Designing an antibody against a CdiI immunity protein

The target is a CdiI immunity protein domain-containing protein from Pseudomonadota: MMVPNTPLVFKRMCQNFGPDLGEFVSSWEDLSLLALHNLEISEARSLAPFIEDLLSGRYSDEDLKEFWWTMPVTTVFDSGNEVRRLLQQIREALTQPPYAEKR

The starting antibody Fv, with heavy chain (HC) and light chain (LC) each numbered sequentially: VH: EVQLVESGGGLVQPGGSLRLSCAASGFTIDRYEMHWVRQAPGKGLEWVASIIPRTDTTSYADSVKGRFTISADTSKNTAYLQMNSLRAEDTAVYYCARTLRSVSIDSKTFIIRFYWGQGTLVTVSS VL: DIQMTQSPSSLSASVGDRVTITCRASQSKFTSLAWYQQKPGKAPKLLIYSASKLQSGVPSRFSGSRSGTDFTLTISSLQPEDFATYYCQQYDLNTQLYTFGQGTKVEIK

Here is the predicted structure of the unmutated complex.
Amino acid sequence: MMVPNTPLVFKRMCQNFGPDLGEFVSSWEDLSLLALHNLEISEARSLAPFIEDLLSGRYSDEDLKEFWWTMPVTTVFDSGNEVRRLLQQIREALTQPPYAEKR
Amino acid sequence: EVQLVESGGGLVQPGGSLRLSCAASGFTIDRYEMHWVRQAPGKGLEWVASIIPRTDTTSYADSVKGRFTISADTSKNTAYLQMNSLRAEDTAVYYCARTLRSVSIDSKTFIIRFYWGQGTLVTVSS
Amino acid sequence: DIQMTQSPSSLSASVGDRVTITCRASQSKFTSLAWYQQKPGKAPKLLIYSASKLQSGVPSRFSGSRSGTDFTLTISSLQPEDFATYYCQQYDLNTQLYTFGQGTKVEIK
Repeated sequence: MMVPNTPLVFKRMCQNFGPDLGEFVSSWEDLSLLALHNLEISEARSLAPFIEDLLSGRYSDEDLKEFWWTMPVTTVFDSGNEVRRLLQQIREALTQPPYAEKR
Repeated sequence: EVQLVESGGGLVQPGGSLRLSCAASGFTIDRYEMHWVRQAPGKGLEWVASIIPRTDTTSYADSVKGRFTISADTSKNTAYLQMNSLRAEDTAVYYCARTLRSVSIDSKTFIIRFYWGQGTLVTVSS
Repeated sequence: DIQMTQSPSSLSASVGDRVTITCRASQSKFTSLAWYQQKPGKAPKLLIYSASKLQSGVPSRFSGSRSGTDFTLTISSLQPEDFATYYCQQYDLNTQLYTFGQGTKVEIK
């Protein structure tokens, strides 16, 4: 599997999946707050093109699982489908306030 | 195949020190959480310490804070427990364990599953 | 300072009996719970994770369930090889602490 160059902001987002995640997890149904809580709004918005690429259909569930393992995380997902679901949650969050451009 | 092999146990006097080793094979410890868990003779399991080698993140039970230090050497794929100022109540079989910290969005749960070594005996007595 | 209350501390049962062991966690939020079996002189063996999921290779007579802060391990039909001590284990994301129950020794009647 080949993955494009990963932005530093994405790696910083991934660091939220570490030992202190309990402070920031409000719900298992939506982990976007955990993922984005320490990013400035402009930084979070900058993730959108990379996340769209990861969700482009070019990558299998297994590709995304292996990619997640290369990130600076200490918490992983049970399957690559769940990595895809996390990325979809972040994409959706980025279309809503405060990240929406016209706010 | 995944294996954890503990070594370094033995007889030591109160106030003494020992260093335990946990050699891992079949996986790399870098992204796992490595643990020490002890069991005094005839007693239950007591978690002692953990490390995430990738971030050098450590945690300790109150009973051992300030006396024990967990560490890891990813180049040797080995975790360690340095035990200082040993007391009689530290007498136990010490198990190394690993877990991969994972979550399931679908099941709405945090998944912790320990894989255990076979243990090494530490006896602290005069 | 997370406390787990595991009960009973011991029980006697016959082959074929239904056995139930209970752990009560001090908090229910973000708690992950596992069940282990330990035979004398051996390391613990994982049976159940995430309260109710059966580990690969574990017989289907073992099951786990949760109601609030109460967690139950059930052996539907006790076999001679189930003679062991059982421990629950929790992990609390807020405190980042791992805690074991006190253990339940299952003895043959």

All structures and outcomes here are computational predictions of the binding interface, not measurements.

1. Problem: HC Leu100 in CDR-H3 rests against target Trp69 and Val76, while LC Tyr91 in CDR-L3 grazes target Pro19. Are HC leucine 100 to threonine and LC tyrosine 91 to lysine tolerated together? Solution: No, predicted affinity falls sharply. The antibody cannot be placed reliably, perhaps because polar side chains suit these nonpolar spots poorly. The starting design stays.

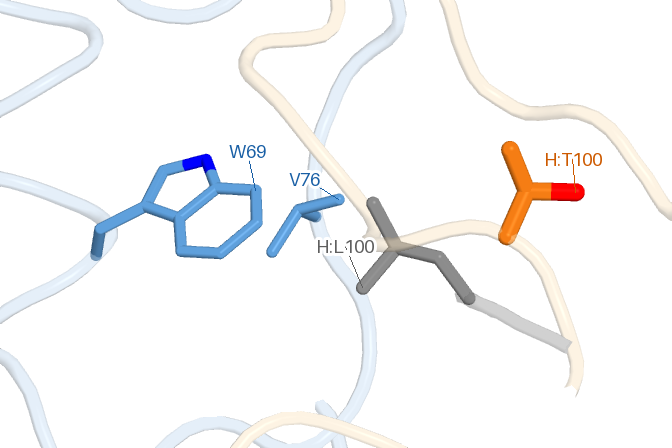
HC Leu100 to threonine, overlaid on the earlier pose by target Trp69 and Val76, with the old side chain gray, the new orange and the target blue. Only one of the repeated predictions is pictured each time, with dashes for its possible hydrogen bonds; the text counts only contacts that most of the models share.

2. Problem: In CDR-H3, HC Arg101 pairs backbones with target Val76, and HC Asp106 forms a salt bridge with target Arg85 near Glu82. How would you categorise HC arginine 101 to glutamine plus HC aspartate 106 to glutamate? Solution: Affinity-enhancing, by prediction, and both are carried forward. The pose shifts, and HC Gln101 nestles against target Pro19, Asp20 and Thr75, adding hydrogen bonds to Leu21, Thr74 and Thr75. That network plausibly outweighs the salt bridge lost at HC 106.

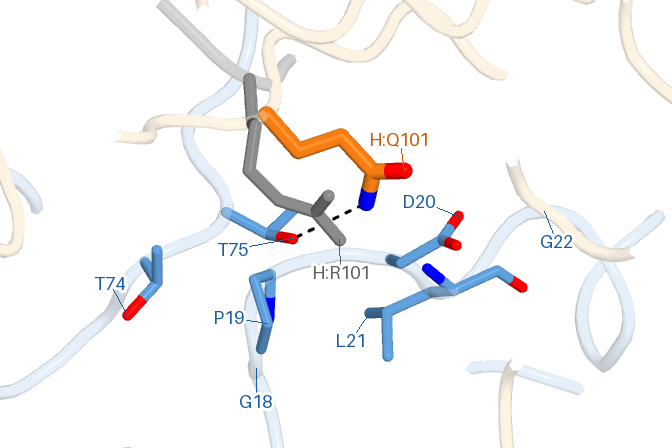
HC Arg101 to glutamine, with target Gly18 to Gly22, Thr74 and Thr75.

3. Problem: In CDR-H3, HC Val103 touches target Thr75 and Phe77, and HC Glu106 bonds through its backbone to target Glu82. Is HC valine 103 to isoleucine with HC glutamate 106 to aspartate harmful or helpful? Solution: Neither, the prediction suggests, so neither is kept. Isoleucine reaches target Trp28 and Leu31, and aspartate regains Arg85, but the pose shifts and contacts lost elsewhere may offset these gains.

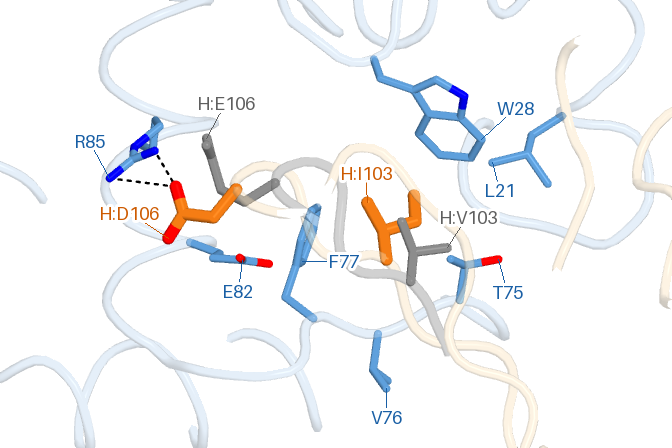
HC Val103 to isoleucine and HC Glu106 to aspartate, near target Trp28, Phe77, Glu82 and Arg85.

4. Problem: HC Phe110 in CDR-H3 covers target Gly22 and Val25, and framework LC Tyr49 leans on target Asp20. How would HC phenylalanine 110 to leucine plus LC tyrosine 49 to lysine change the interaction? Solution: They are predicted to weaken it greatly. Neither replacement keeps a consistent contact, suggesting that broad aromatic rings fit this target loop better.

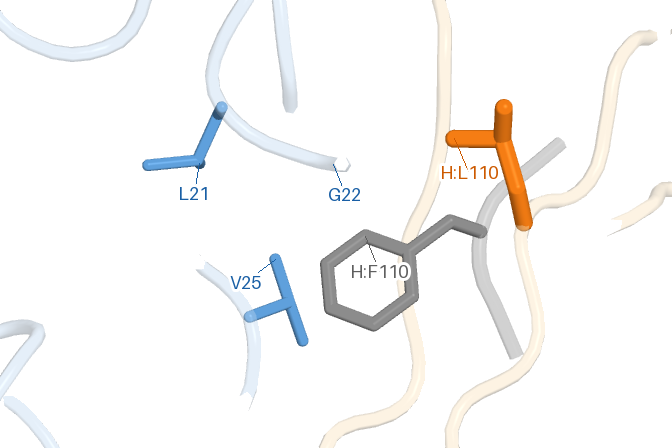
HC Phe110 to leucine, with target Leu21, Gly22 and Val25.

5. Problem: HC Thr55 in CDR-H2 sits against target Met71 and Pro72, and LC Gln96 in CDR-L3 skims target Gln15. Which label fits HC threonine 55 to phenylalanine with LC glutamine 96 to alanine: beneficial, detrimental or neutral? Solution: Strongly detrimental to predicted binding. No dependable pose emerges. The ring may crowd the target loop, though the alanine could also contribute.

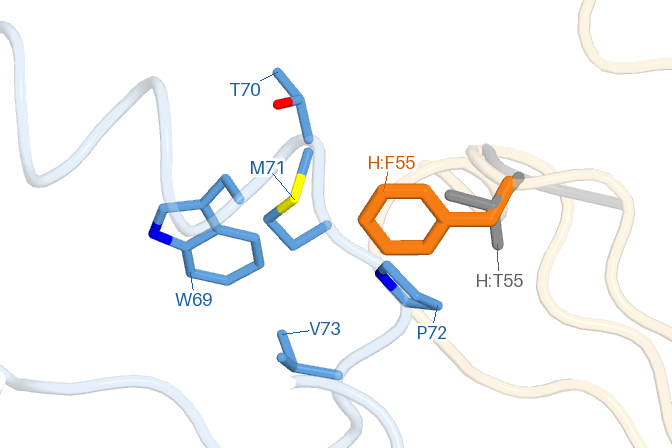
HC Thr55 to phenylalanine, overlaid on the earlier pose beside target Trp69 to Val73.

6. Problem: HC Glu33 in CDR-H1 hydrogen-bonds to target Thr74. Is it true that HC glutamate 33 to leucine leaves binding unaffected? Solution: Yes, predicted binding is essentially unchanged, and glutamate stays. Leucine touches target Pro19 and Thr74, so nonpolar contact seems to make up for lost hydrogen bonding.

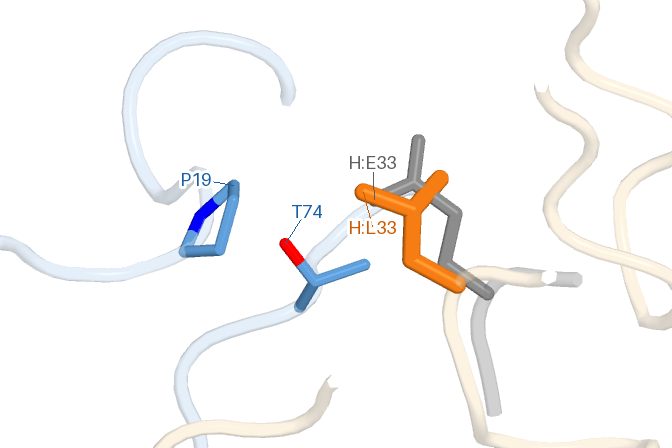
HC Glu33 to leucine, with target Pro19 and Thr74.

7. Problem: HC Arg54 in CDR-H2 hydrogen-bonds to the target backbone at Trp69, Met71 and Val73, and LC Lys53 in CDR-L2 touches target Gly22. Are HC arginine 54 to leucine and LC lysine 53 to leucine tolerated? Solution: No, much predicted affinity is lost. In a shifted pose, HC Leu54 meets target Pro72 and Thr74, while LC Leu53 disengages. A likely factor is that leucine's side chain cannot donate hydrogen bonds to backbone carbonyls.

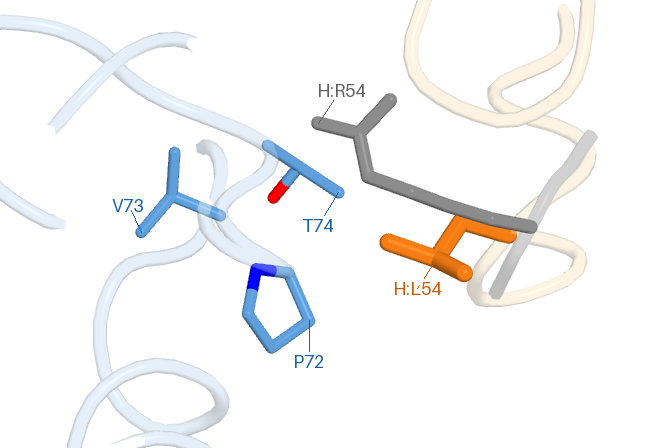
HC Arg54 to leucine near target Pro72, Val73 and Thr74, with the old binder overlaid on the new pose.

8. Problem: HC Gln101 in CDR-H3 links target Pro19 to Leu21 with Thr74 to Val76, and LC Tyr91 now rests on target Pro19. How would you categorise HC glutamine 101 to serine plus LC tyrosine 91 to valine? Solution: Affinity-reducing, as modelled. The pose shifts, serine keeps only the backbone pairing with target Val76, and valine leaves Pro19. Both are probably too short to reach the old partners.

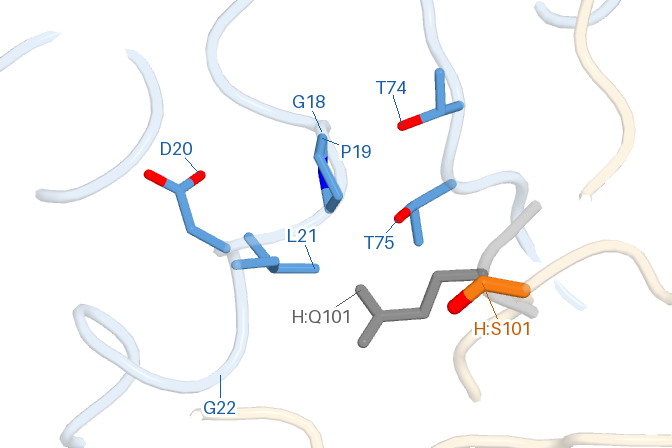
HC Gln101 to serine, with target Gly18 to Gly22, Thr74 and Thr75.

9. Problem: Framework LC Tyr49 lies against target Asp20. Is LC tyrosine 49 to lysine, on its own, harmful or helpful? Solution: Harmful to predicted binding. Lysine touches target Asp20 without forming a salt bridge, and HC Gln101 loses its hold on target Asp20 and Leu21. The ring may help organise this junction. The loss is milder than in mutant 4, implying that the HC Phe110 substitution added damage there.

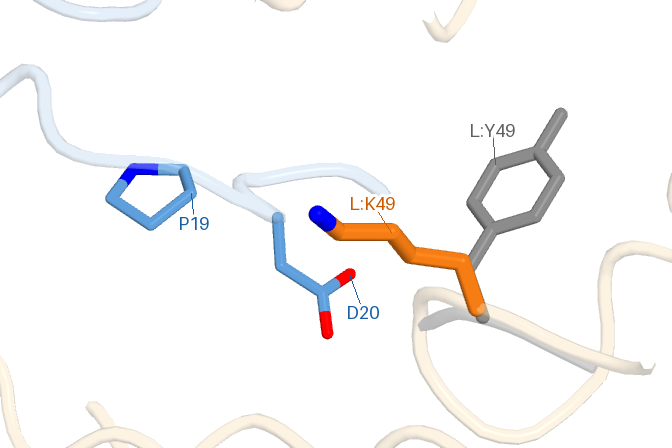
LC Tyr49 to lysine, with target Pro19 and Asp20.

10. Problem: In CDR-L1, LC Phe30 contacts target Leu34 and His37, and LC Leu33 brushes target Asp20. How would LC phenylalanine 30 to tryptophan with LC leucine 33 to phenylalanine change the interaction? Solution: They are predicted to strengthen it, and both join the best design so far. Tryptophan spreads across target Phe24, Leu33, Leu34 and His37, while the LC Phe33 backbone bonds to target Glu23. Fuller coverage of a hydrophobic patch is a plausible reason, though neither substitution is tested alone.

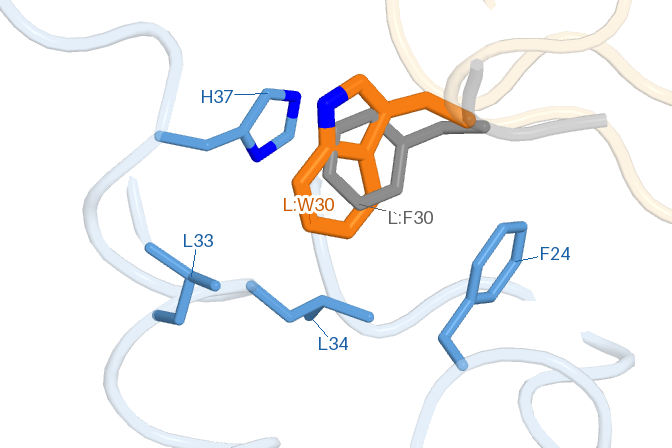
LC Phe30 to tryptophan, with target Phe24, Leu33, Leu34 and His37.

11. Problem: LC Tyr91 in CDR-L3 presses against target Pro19. Is LC tyrosine 91 to asparagine beneficial, detrimental or neutral? Solution: Detrimental, in the prediction. Asparagine makes no lasting contact and the pose shifts. Aromatic rings pair well with proline, which may explain why a small amide is a poor stand-in.

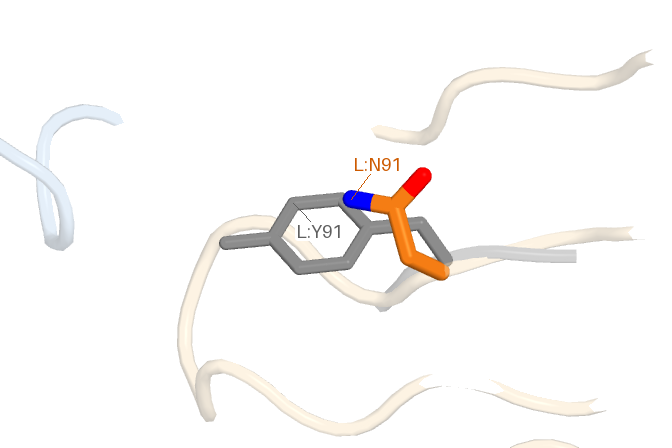
LC Tyr91 to asparagine, with the old binder overlaid on the new pose and no target residue close enough to draw.

12. Problem: HC Arg54 in CDR-H2 grips the backbone of target Trp69, Met71 and Val73, and HC Ser102 in CDR-H3 grazes target Val76 and Asp78. Would HC arginine 54 to asparagine plus HC serine 102 to glycine leave binding unaffected? Solution: No, predicted binding drops. The pose shifts, asparagine loses touch with the target, and glycine only skims target Val76. Asparagine can donate hydrogen bonds but probably lacks the reach, and glycine may loosen its loop.

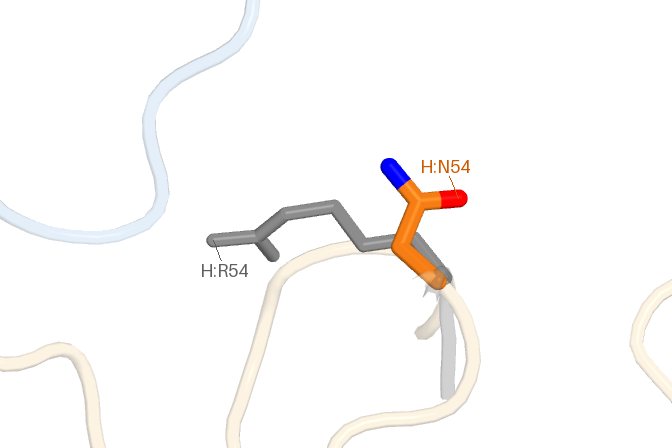
HC Arg54 to asparagine, with the old binder overlaid on the new pose and no target residue close enough to draw.

13. Problem: HC Phe114, late in CDR-H3, has no consistent contact with the target. Is HC phenylalanine 114 to leucine tolerated without loss of affinity? Solution: Yes, predicted affinity even improves, and this becomes the best design so far. Leucine has no consistent contact either, so the contacts do not explain the gain.

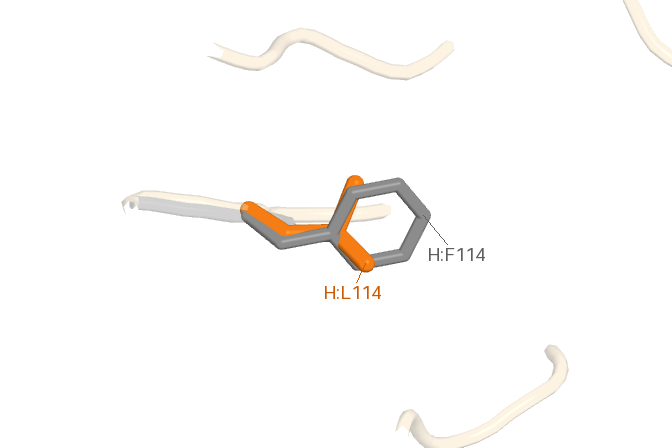
HC Phe114 to leucine, with no target residue close enough to draw.

14. Problem: LC Ser32 in CDR-L1 tucks against target Asp20 and Phe24. How would you categorise LC serine 32 to valine? Solution: Severely affinity-reducing, by prediction. The complex no longer has a trustworthy pose. A branched, nonpolar side chain may be too bulky for this spot beside an aspartate.

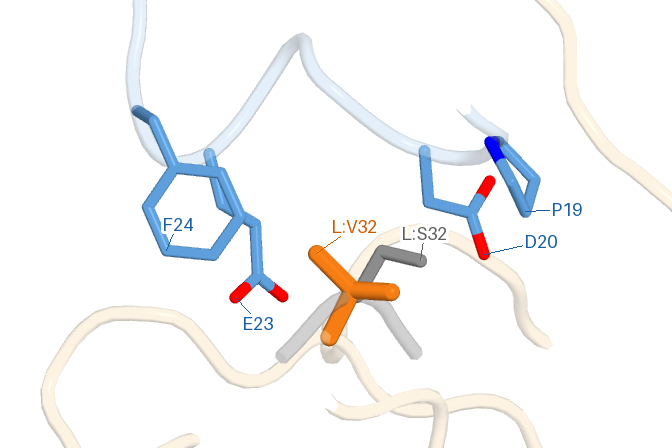
LC Ser32 to valine, with target Pro19, Asp20, Glu23 and Phe24.

15. Problem: HC Arg54 in CDR-H2 bonds to the target backbone around Met71, while HC Ser104 in CDR-H3 touches target Asp78 and hydrogen-bonds to Glu82. Is HC arginine 54 to tyrosine with HC serine 104 to arginine harmful or helpful? Solution: Very harmful, the prediction suggests, leaving the pose uncertain. Tyrosine probably cannot reproduce arginine's bonds, and the new arginine may be too large despite its acidic neighbours on the target.

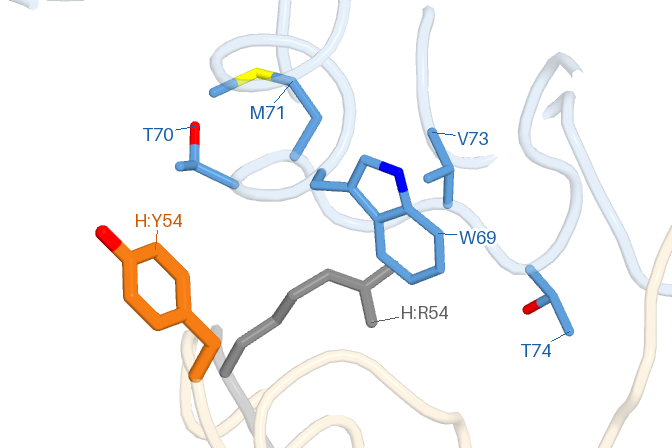
HC Arg54 to tyrosine, overlaid on the earlier pose near target Trp69, Thr70, Met71, Val73 and Thr74.

16. Problem: In CDR-L3, LC Tyr91 meets target Pro19, and LC Leu93 meets target Phe24 and Leu34. How would LC tyrosine 91 to asparagine plus LC leucine 93 to lysine change the interaction? Solution: They are expected to weaken it. The pose shifts, asparagine again disengages, and lysine leaves the hydrophobic patch for target Gly22. The asparagine alone is unfavorable in mutant 11, so lysine's share is unclear.

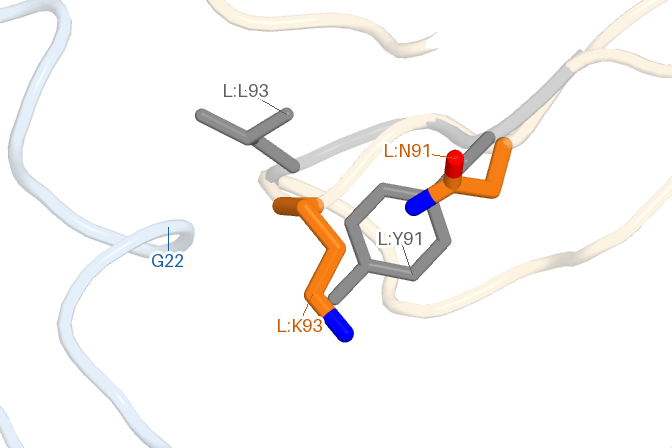
LC Leu93 to lysine and LC Tyr91 to asparagine near target Gly22, with the old binder overlaid on the new pose.

17. Problem: HC Arg54 in CDR-H2 bonds to the target backbone and touches Thr70, while HC Ile105 in CDR-H3 fits against target Ser27, Trp28 and Leu31. Is HC arginine 54 to tyrosine with HC isoleucine 105 to tyrosine beneficial, detrimental or neutral? Solution: Heavily detrimental to computed binding. HC Tyr54 keeps only the target Thr70 contact, HC Tyr105 loses target Ser27, and HC Ser104 releases target Glu82. The missing hydrogen bonds are a likely cause.

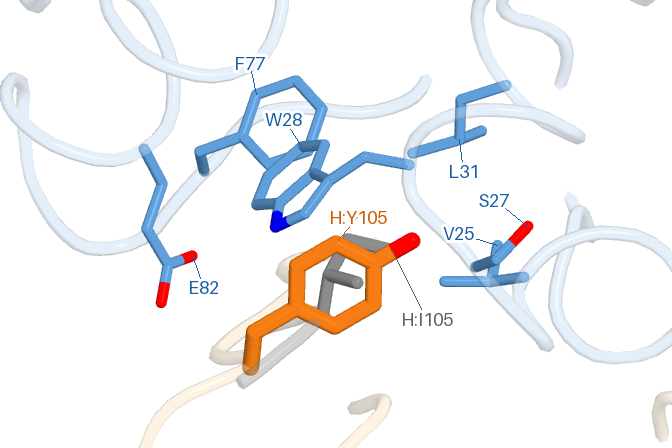
HC Ile105 to tyrosine, near target Ser27, Trp28, Leu31 and Glu82.

18. Problem: The side chain of HC Gln101 in CDR-H3 hydrogen-bonds to target Leu21 and Thr75, and LC Ser50 in CDR-L2 bonds to target Asp20 and Gly22. Would HC glutamine 101 to methionine plus LC serine 50 to lysine leave binding unaffected? Solution: No, predicted binding drops steeply. Methionine preserves the packing and backbone pairing but not the side-chain hydrogen bonds, and lysine loses target Asp20. Filling the space is apparently not enough here.

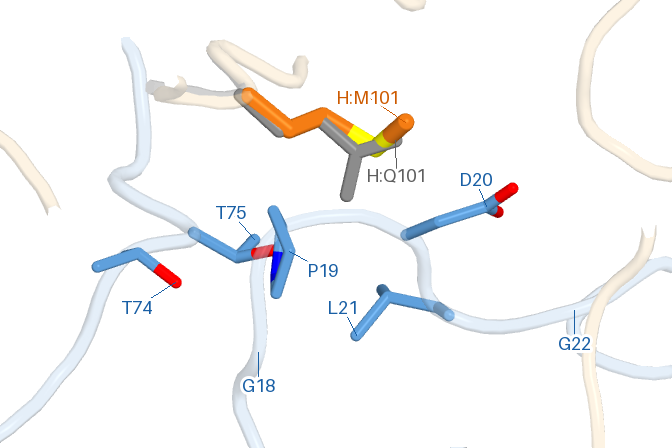
HC Gln101 to methionine, with target Gly18 to Gly22, Thr74 and Thr75.

The best design overall is mutant 13, predicted to bind far better than the start. It carries HC Gln101, HC Glu106, HC Leu114, LC Trp30 and LC Phe33: VH: EVQLVESGGGLVQPGGSLRLSCAASGFTIDRYEMHWVRQAPGKGLEWVASIIPRTDTTSYADSVKGRFTISADTSKNTAYLQMNSLRAEDTAVYYCARTLQSVSIESKTFIIRLYWGQGTLVTVSS VL: DIQMTQSPSSLSASVGDRVTITCRASQSKWTSFAWYQQKPGKAPKLLIYSASKLQSGVPSRFSGSRSGTDFTLTISSLQPEDFATYYCQQYDLNTQLYTFGQGTKVEIK

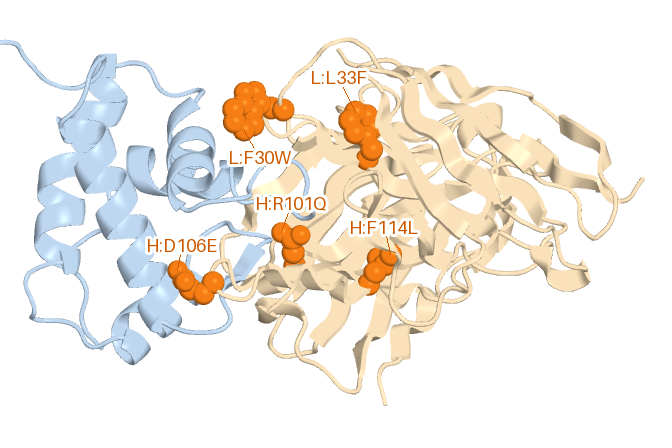
The final complex, with the target pale blue, the binder pale orange and side chains that differ from the start as orange spheres.

What does this target want? The predictions favor a binder that pairs backbones with target Thr74, Val76 and Asp78 through HC 101 and HC 103, with glutamine at HC 101 also reaching the target loop from Pro19 to Gly22. Around that loop they favor aromatic rings at LC 49, LC 91 and probably HC 110, and small serines at LC 32 and probably LC 50. The hydrophobic patch at target Phe24 and Leu34 appears to suit a large ring such as LC Trp30. The target backbone from Trp69 to Val73 seems to want a long hydrogen-bond donor: every mutant replacing HC Arg54 fares worse, though each carries a second substitution.

HC 33 accepts glutamate or leucine, and leucine is preferred to phenylalanine at HC 114 for reasons that are unclear. The predictions argue against shrinking the aromatic contacts, adding bulk at snug positions, trading away the hydrogen bonds at HC 54 and HC 101, or introducing a positive charge simply because a target acid is nearby.